# Minibinder substitutions against 2-hydroxychromene-2-carboxylate isomerase

The target is bacterial 2-hydroxychromene-2-carboxylate isomerase.

Target sequence: MSDRTTKRERDRERAPDNAASPITFYFDYISHNAYVAWHALRPIADRHEREVEATPVLFAALLDAHGSVGPAEIPAKTRWMIRDVARKAIDLGLPLAPPASHPFRPLVPLRATAWFDDRGERDLAVTALFAATWAHGLDVSDPAVVRQVLDEAGLDGEAAVRWSEQPEGKLRLRQDTEAAIARGVFGVPTMIADDRLFWGYDDLINLERYLRGDDPLERTELPSWRHVRPTAQRRR

Starting binder: MKYWILATKLGVYATPAGKKDGKIKFRVFDFEKGELIPFREFLKIMLRPSPGAFWKLVEVDSEEELIEEMKKAKEEYEKRQ

Modelled complex:
């Protein structure tokens, strides 16, 4: 019996009859865009009476599934991204500092986060570990750091880190990442509301348009593009 | 020592911006209360940013200098209203 699956189903059964499903927030701690999006999403969700379910996924696995490379491979793009995320953090009133390293290995903090089935506890874990990475510049690849951050947030960091090192914890992250890929997730952050996919901080404006009934795509039938093929070859 | 100062409509807060003596410090000073608050309370403030909130990184040599920087941040927030 999977305690994670059963607990998730029990939570749905307790919801009010008219409650909408939560907005699923797919993220990896390696993403500063996900850091700022996590905080920008909360007021949007609150205004529309939607809950948020944070689901950690492994960004490297999303890239591998699509034969992609990460943005850190292009120095000029990295310089632009730093300015872009800084504007967003300033607008939100969020601290932003360089991380201890980047890219870093996110496996322990991602797996440890999945231990917390209670949405309130998971929200605290996600907020604390994002802040540890992007505000405090701490090395969250280190299990001792992850344990301490979670403990200071009032959570059971020892249990979460221990579970993250077990086969069950490793499998959970893999399964959640594979399920996200099956839903069409190709990058982080991704917000899914009612099977509509919004990717990145900048797409949050469109998510809110959808939530308030103002999304033009809901009133328009799009022609199919599946017959459109690339005719250009980029590099060898 | 470096600190993040966050000025919000709820108050002004300071937290260390790194390690001290090789240890992670999660102390949060609340300027309005004149006392430390739990890190989890600071996380709640960060989760839902208020309009007009801002942060700044300062380096100070004493608690007195930190308090002065927090007072400046409070005055700056009030001017922006």
């Amino acid at each position: 019996m999977s305690d994670r699956t059963t607990k998730r189903e029990r939570d749905r059964e307790r919801a009010p009859d008219n409650a909408a499903s939560p907005i699923t927030f797919y993220f990896d701690y390696i993403s500063h865009n996900a850091y700022v999006a996590w905080h920008a999403l909360r007021p949007i969700a609150d205004r529309h009476e939607r809950e948020v379910e944070a689901t950690p996924v492994l960004f490297a696995a999303l890239l591998d599934a699509h034969g992609s490379v990460g943005p850190a491979e292009i120095p000029a793009k990295t310089r632009w991204m730093i300015r872009d995320v800084a504007r967003k953090a300033i607008d939100l009133g969020l601290p932003l500092a360089p991380p201890a390293s980047h890219p870093f290995r996110p496996l322990v903090p991602l797996r440890a986060t999945a231990w917390f089935d209670d949405r309130g506890e998971r929200d605290l874990a996600v907020t604390a570990l994002f802040a540890a990475t992007w505000a405090h510049g701490l090395d969250v690849s280190d299990p001792a750091v992850v344990r301490q951050v979670l403990d200071e947030a009032g959570l059971d960091g020892e249990a979460a880190v221990r579970w993250s090192e077990q086969p069950e914890g490793k499998l959970r992250l893999r399964q959640d990442t594979e399920a996200a890929i099956a839903r069409g997730v190709f990058g982080v952050p991704t917000m899914i509301a009612d099977d509509r996919l919004f990717w990145g901080y900048d797409d949050l404006i469109n998510l809110e348009r959808y939530l308030r009934g103002d999304d033009p795509l809901e009133r328009t039938e799009l022609p199919s593009w599946r017959h459109v093929r690339p005719t250009a070859q980029r590099r060898r | 020592m470096k600190y993040w100062i966050l000025a919000t409509k709820l108050g002004v807060y300071a937290t260390p911006a790194g390690k001290k003596d090789g240890k992670i410090k999660f102390r949060v000073f609340d300027f309005e209360k004149g006392e430390l608050i739990p890190f989890r309370e600071f996380l709640k403030i960060m989760l839902r940013p208020s309009p007009g909130a801002f942060w700044k990184l300062v380096e100070v040599d004493s608690e007195e200098e930190l308090i002065e920087e927090m007072k400046k941040a409070k005055e700056e927030y009030e001017k922006r209203q």

All structures and outcomes here are computed predictions, and real binding may differ.

## Isoleucine 24 to phenylalanine

Binder Ile24 rests on target Leu138, Val145 and Gln148. With phenylalanine there, the variant ties with the reference, the best design so far, and is not adopted. The ring keeps Leu138, and a backbone hydrogen bond to Gln148 survives, which may suffice.

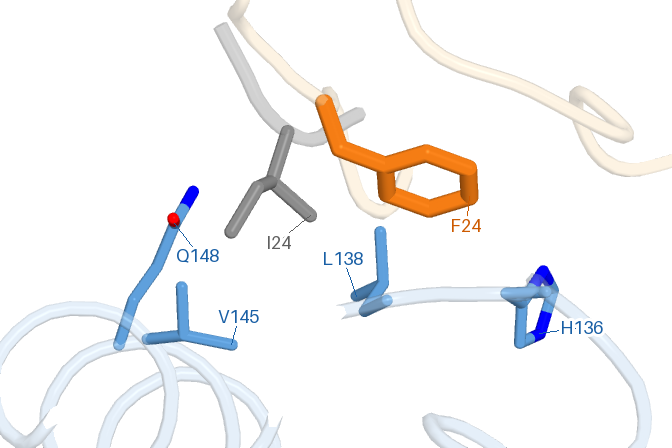
Isoleucine 24 (gray) to phenylalanine (orange), with target Leu138, Val145 and Gln148 (blue). Only one of the repeated predictions is pictured each time, with dashes for its possible hydrogen bonds; the discussion ignores those that don't recur across predictions.

## Phenylalanine 31 to tyrosine, methionine 46 to glutamate

Binder Phe31 has no consistent partner, while Met46 nestles among target His39, Pro95 and Ala131. The predicted loss is large. No reliable complex emerges, possibly because glutamate buries a charge, though neither substitution is tested alone.

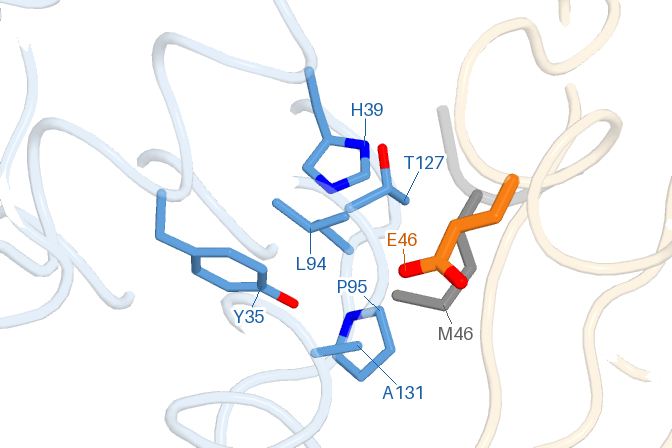
Methionine 46 to glutamate, with target His39, Pro95 and Ala131.

## Arginine 40 to lysine, leucine 47 to isoleucine, arginine 48 to methionine

Binder Arg40 touches target Leu124 and Ala153, Leu47 meets Trp38 and Arg42, and Arg48 forms a salt bridge with Asp46. This variant greatly underperforms in silico. Lys40 only grazes the target, Ile47 shifts to Thr127, and Met48 disengages. Binder Met46 also loses its backbone hydrogen bond to target His39, suggesting a poorly seated helix.

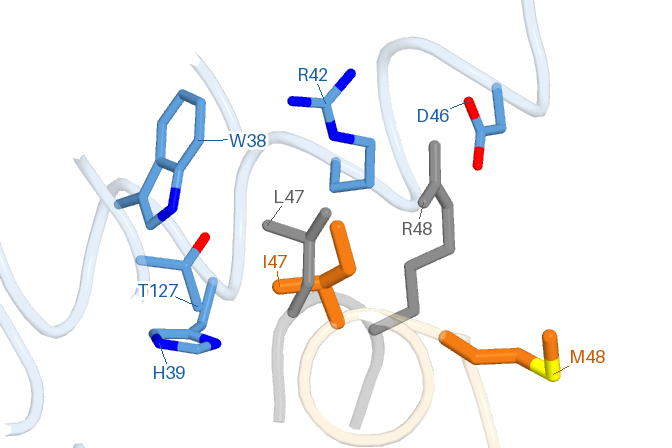
Leucine 47 to isoleucine and arginine 48 to methionine, with target Trp38, Arg42 and Asp46.

## Phenylalanine 26 to tryptophan, arginine 48 to serine

Binder Phe26 lies against target Leu138, Gln148, Val149 and Glu152, while Arg48 pairs with Asp46. A large predicted loss follows. The binder's placement becomes uncertain, perhaps through crowding by the larger ring, removal of the salt bridge, or both.

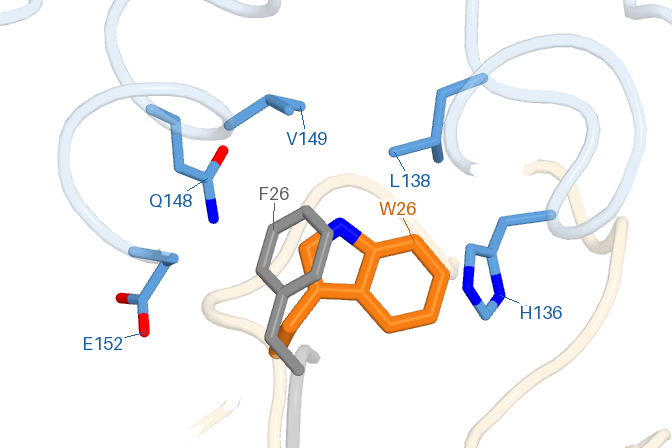
Phenylalanine 26 to tryptophan, with target Leu138, Val149 and Glu152.

## Leucine 43 to histidine

Histidine replaces binder Leu43, which covers target Thr127, Ala128 and Ala153. The variant underperforms in silico. His43 touches Leu124 and Thr127 but neither alanine, so a polar ring probably suits this nonpolar patch less well.

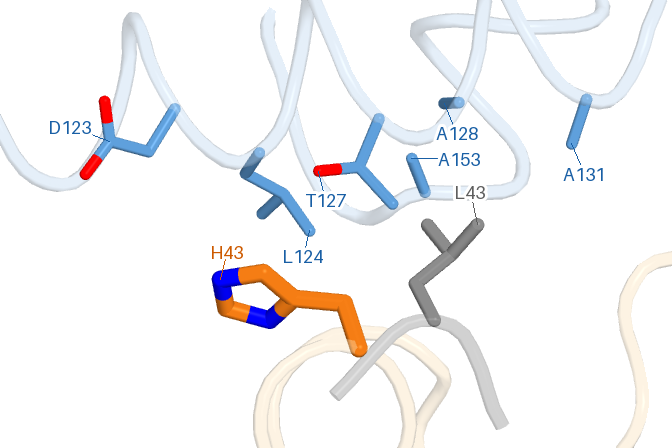
Leucine 43 to histidine, with target Leu124, Thr127 and Ala128.

## Leucine 6 to arginine, arginine 48 to threonine, proline 49 to isoleucine

Binder Leu6 brushes target Gly93, Arg48 pairs with Asp46, and Pro49 skims His39 and Leu92. Together the substitutions bring a large predicted loss. Arg6 hydrogen-bonds to the Gly93 backbone and Ile49 reaches target Pro43, but Thr48 finds no partner. Losing the salt bridge and proline's rigidity may outweigh the additions.

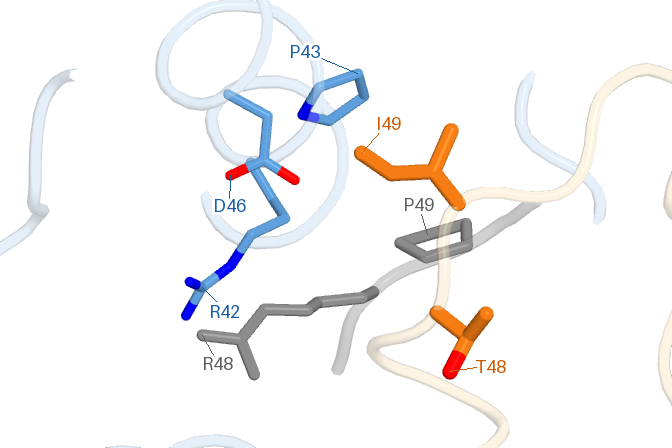
Proline 49 to isoleucine and arginine 48 to threonine, with target Pro43 and Asp46, the old binder overlaid on the new pose.

## Phenylalanine 26 to isoleucine

Isoleucine replaces the binder ring beside target Leu138, Gln148, Val149 and Glu152. The result is a predicted loss. Ile26 makes only glancing contact, probably because it is too short to fill the space.

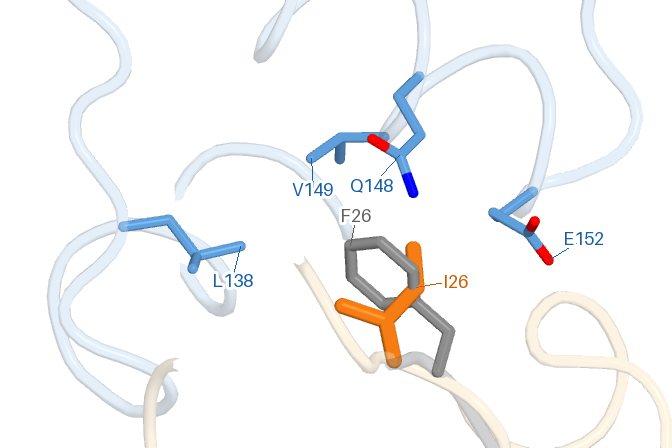
Phenylalanine 26 to isoleucine, with target Leu138, Val149 and Glu152.

## Isoleucine 24 to glutamine, phenylalanine 39 to arginine, methionine 46 to tyrosine

Binder Ile24 sits on the target's Leu138 patch, Phe39 on Glu152, and Met46 among His39, Pro95 and Ala131. In silico, the combination underperforms by a wide margin. It has no dependable docking position; tyrosine may overfill the methionine site, but the other substitutions could contribute.

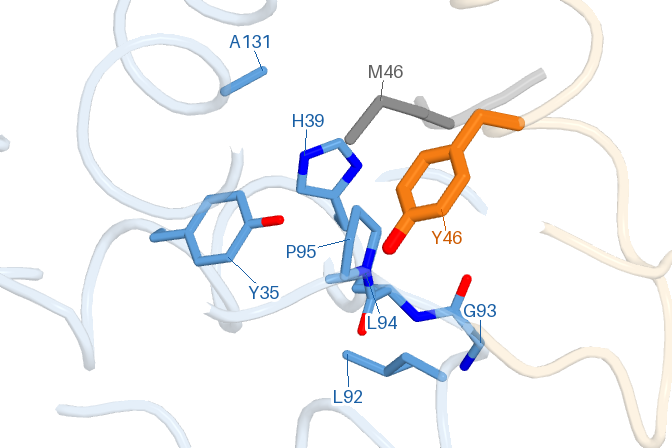
Methionine 46 to tyrosine, overlaid on the reference pose, with target His39, Pro95 and Ala131.

## Arginine 40 to tyrosine, proline 49 to alanine, phenylalanine 54 to tyrosine

Binder Arg40 contacts target Leu124 and Ala153, Pro49 skims His39 and Leu92, and Phe54 grazes Gly93. The variant shows a predicted loss. Tyr40 keeps Ala153, while Ala49 and Tyr54 make no lasting contact. The salt bridge from binder Arg48 disappears, perhaps because its loop loosens without proline.

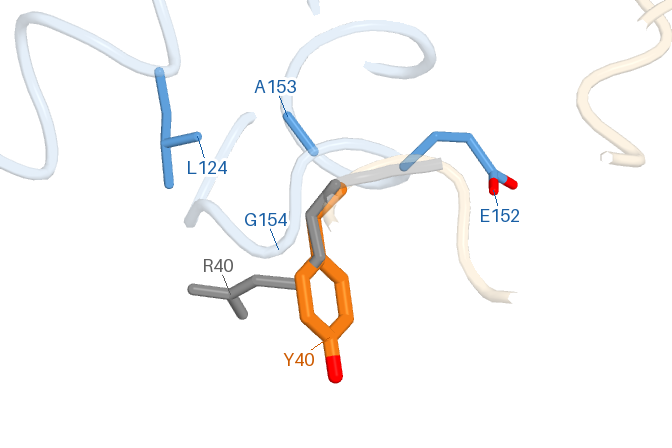
Arginine 40 to tyrosine, with target Leu124 and Ala153.

## Tryptophan 4 to phenylalanine, isoleucine 24 to leucine, phenylalanine 26 to methionine

Binder Trp4 touches target Pro95 and Leu96 and hydrogen-bonds to the Ala135 backbone; Ile24 and Phe26 share the Leu138 patch. This set underperforms in silico. Phe4 retains Pro95, but Leu24 lacks the backbone bond to target Gln148 and Met26 leaves Leu138 and Val149. A poorer fit along that binder strand is plausible.

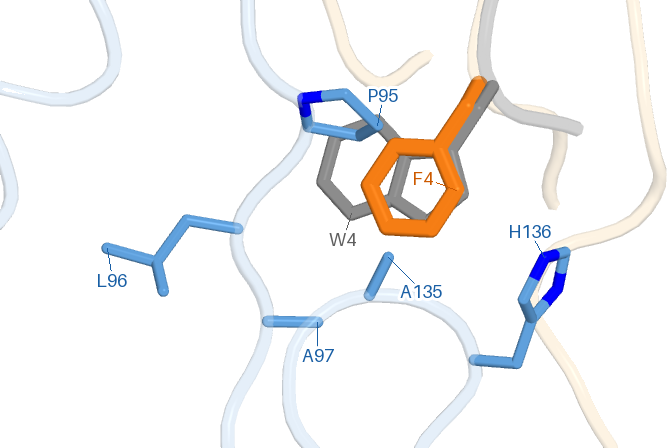
Tryptophan 4 to phenylalanine, with target Pro95 and Ala135.

## Leucine 47 to phenylalanine

Binder Leu47 leans on target Trp38 and Arg42. Substituting phenylalanine produces a predicted loss. Both partners remain and new contacts form elsewhere, so the contacts do not explain the result.

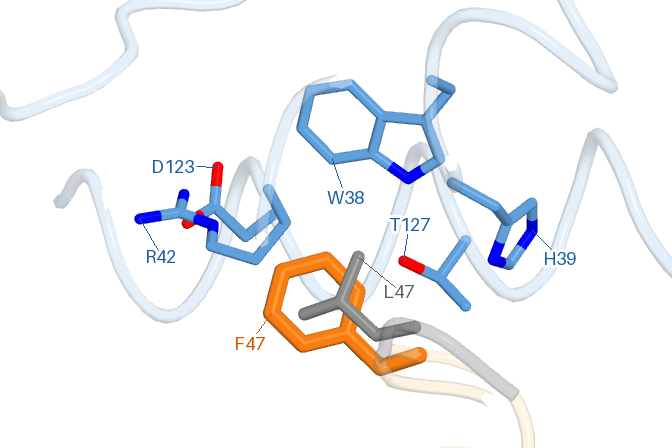
Leucine 47 to phenylalanine, with target Trp38 and Arg42.

## Tryptophan 4 to asparagine

Asparagine replaces binder Trp4, which engages target Pro95, Leu96 and Ala135. Predicted performance is essentially unchanged. Asn4 merely brushes Ala135, while binder Lys25 gains a salt bridge to target Glu152. The tryptophan seems dispensable, or its removal is offset.

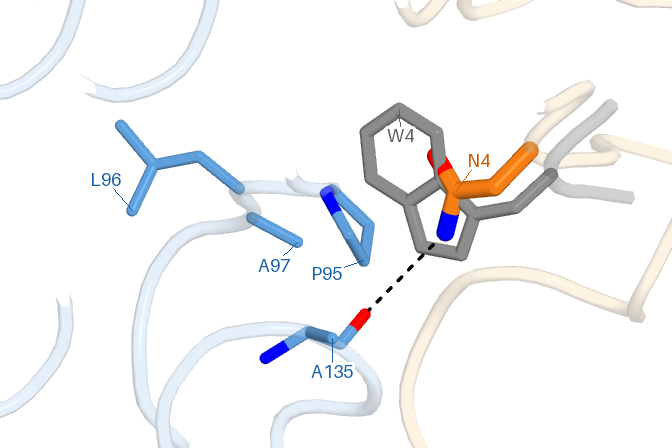
Tryptophan 4 to asparagine, with target Pro95, Leu96 and Ala135.

## Phenylalanine 39 to glutamine

Binder Phe39 lies against target Glu152. The glutamine variant outperforms the starting design in silico and becomes the reference. Gln39 keeps that contact, binder Arg40 hydrogen-bonds to the target's Gly154 backbone, and the backbone of binder Leu47 bonds to target His39. The benefit may come indirectly, from a resettled helix.

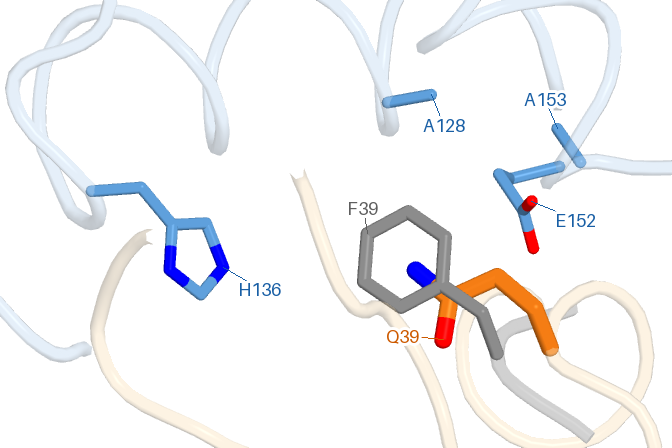
Phenylalanine 39 to glutamine, with target Glu152 and Ala153.

## Proline 49 to phenylalanine

In the new reference, binder Pro49 contacts target His39, Pro43 and Leu92. Phenylalanine here causes a large predicted loss. It keeps only Pro43, and binder Leu47 loses its bond to His39. Proline probably holds the loop in a shape that positions its neighbours.

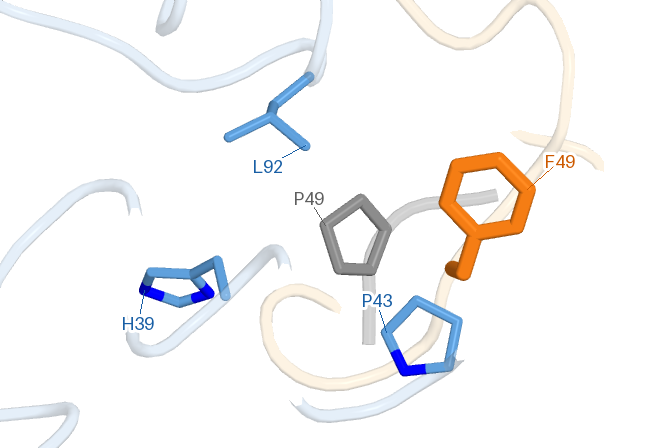
Proline 49 to phenylalanine, with target His39, Pro43 and Leu92.

## Phenylalanine 26 to tryptophan, glutamine 39 to asparagine, tryptophan 55 to asparagine

Binder Phe26 meets target Leu138, Val149 and Glu152, Gln39 touches Glu152, and Trp55 spans Gly93 to Pro95. The variant underperforms heavily in silico. Its bound arrangement is unresolved, as in the earlier Trp26 variant, which suggests excess bulk there without isolating it.

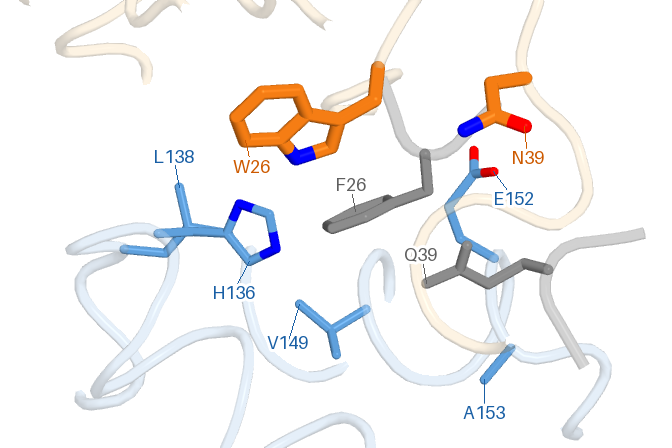
Phenylalanine 26 to tryptophan and glutamine 39 to asparagine, with target Leu138 and Glu152.

## Tryptophan 4 to proline, glutamine 39 to phenylalanine, tryptophan 55 to alanine

Binder Trp4 and Trp55 both touch target Pro95, hydrogen-bonding to the Ala135 and Gly93 backbones respectively; Gln39 meets Glu152. The predicted gain is large, and all three substitutions enter the reference. Pro4 makes no stable contact, Ala55 keeps Pro95, and the restored Phe39 covers target Glu152 and Ala153. Binder Ala17 now reaches target His136, and Lys25 pairs with Glu152. Shedding two bulky rings may let the binder sit closer, though no substitution can be credited alone.

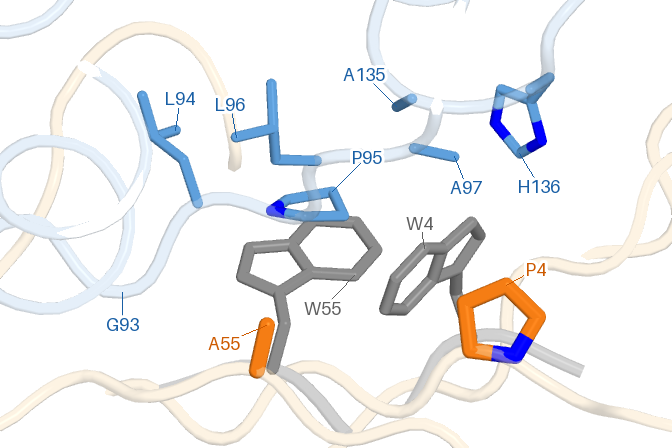
Tryptophan 55 to alanine and tryptophan 4 to proline, with target Gly93, Pro95 and Ala135.

## Alanine 17 to proline

Binder Ala17 rests against target His136. Proline in its place gives a predicted loss. The contact vanishes, possibly because proline distorts the strand it occupies.

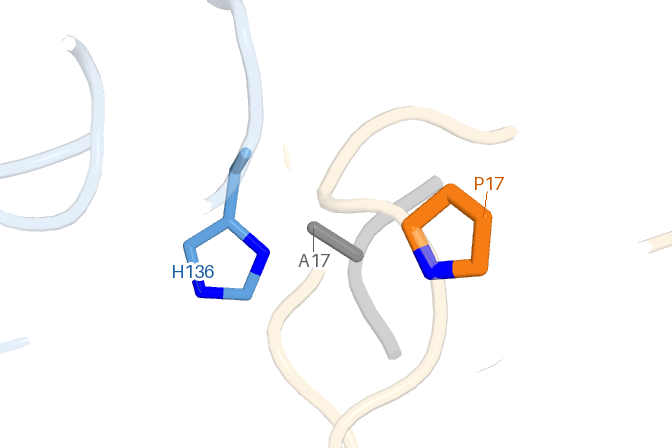
Alanine 17 to proline, with target His136.

## Threonine 15 to tyrosine, alanine 53 to glutamine

Binder Thr15 just reaches target His136, and Ala53 skims Ile90, Leu92 and Gly93. The pair outperforms the reference in silico and is kept. Tyr15 lies against target Pro95 and His136, while Gln53 hydrogen-bonds to the Leu92 and Gly93 backbones. Both longer side chains appear to close gaps, and either could account for the gain.

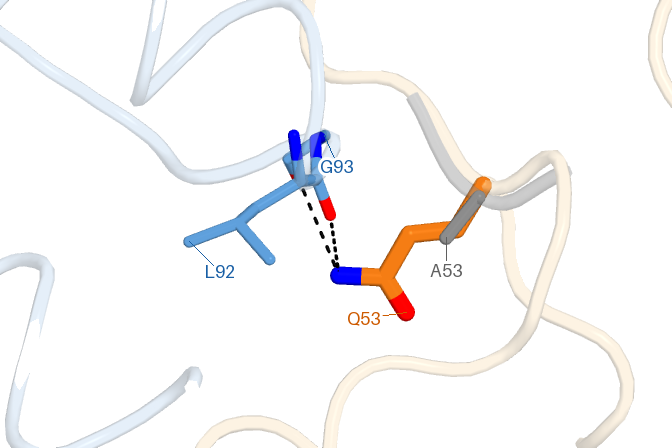
Alanine 53 to glutamine, with target Leu92 and Gly93.

## The resulting design and what the predictions favor

The best design carries tryptophan 4 to proline, threonine 15 to tyrosine, alanine 53 to glutamine and tryptophan 55 to alanine. It shows a large predicted gain over the start, with a confidently modelled interface.

Final binder: MKYPILATKLGVYAYPAGKKDGKIKFRVFDFEKGELIPFREFLKIMLRPSPGQFAKLVEVDSEEELIEEMKKAKEEYEKRQ

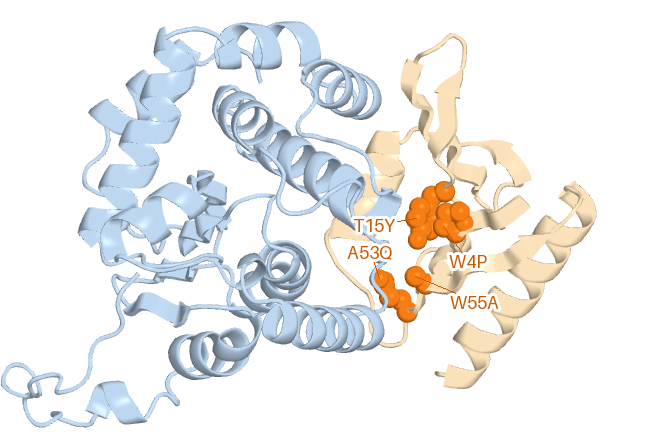
The final complex, with the target pale blue, the binder pale orange and side chains differing from the start as orange spheres.

Along the binder's helix, the predictions favor nonpolar, nonaromatic side chains: Leu43 on target Thr127, Ala128 and Ala153, Met46 among His39, Pro95 and Ala131, and Leu47 against Trp38 and Arg42. Position 39 accepts glutamine or phenylalanine. In the following loop they favor a positive Arg48 opposite target Asp46 and a rigid Pro49. Support for Met46 and Arg48 comes only from combined substitutions.

The target's Leu138 patch is best served by phenylalanine at binder position 26, with isoleucine or phenylalanine at 24. Around target Gly93, Pro95 and His136, the favored binder combination is small residues at 4, 17 and 55, an aromatic at 15 and a hydrogen-bonding amide at 53.

The predictions argue against histidine at binder position 43, phenylalanine at 47 or 49, proline at 17 and isoleucine at 26. Less directly, they disfavor tryptophan at 26, charge or bulk at 46, and removing the charge at 48.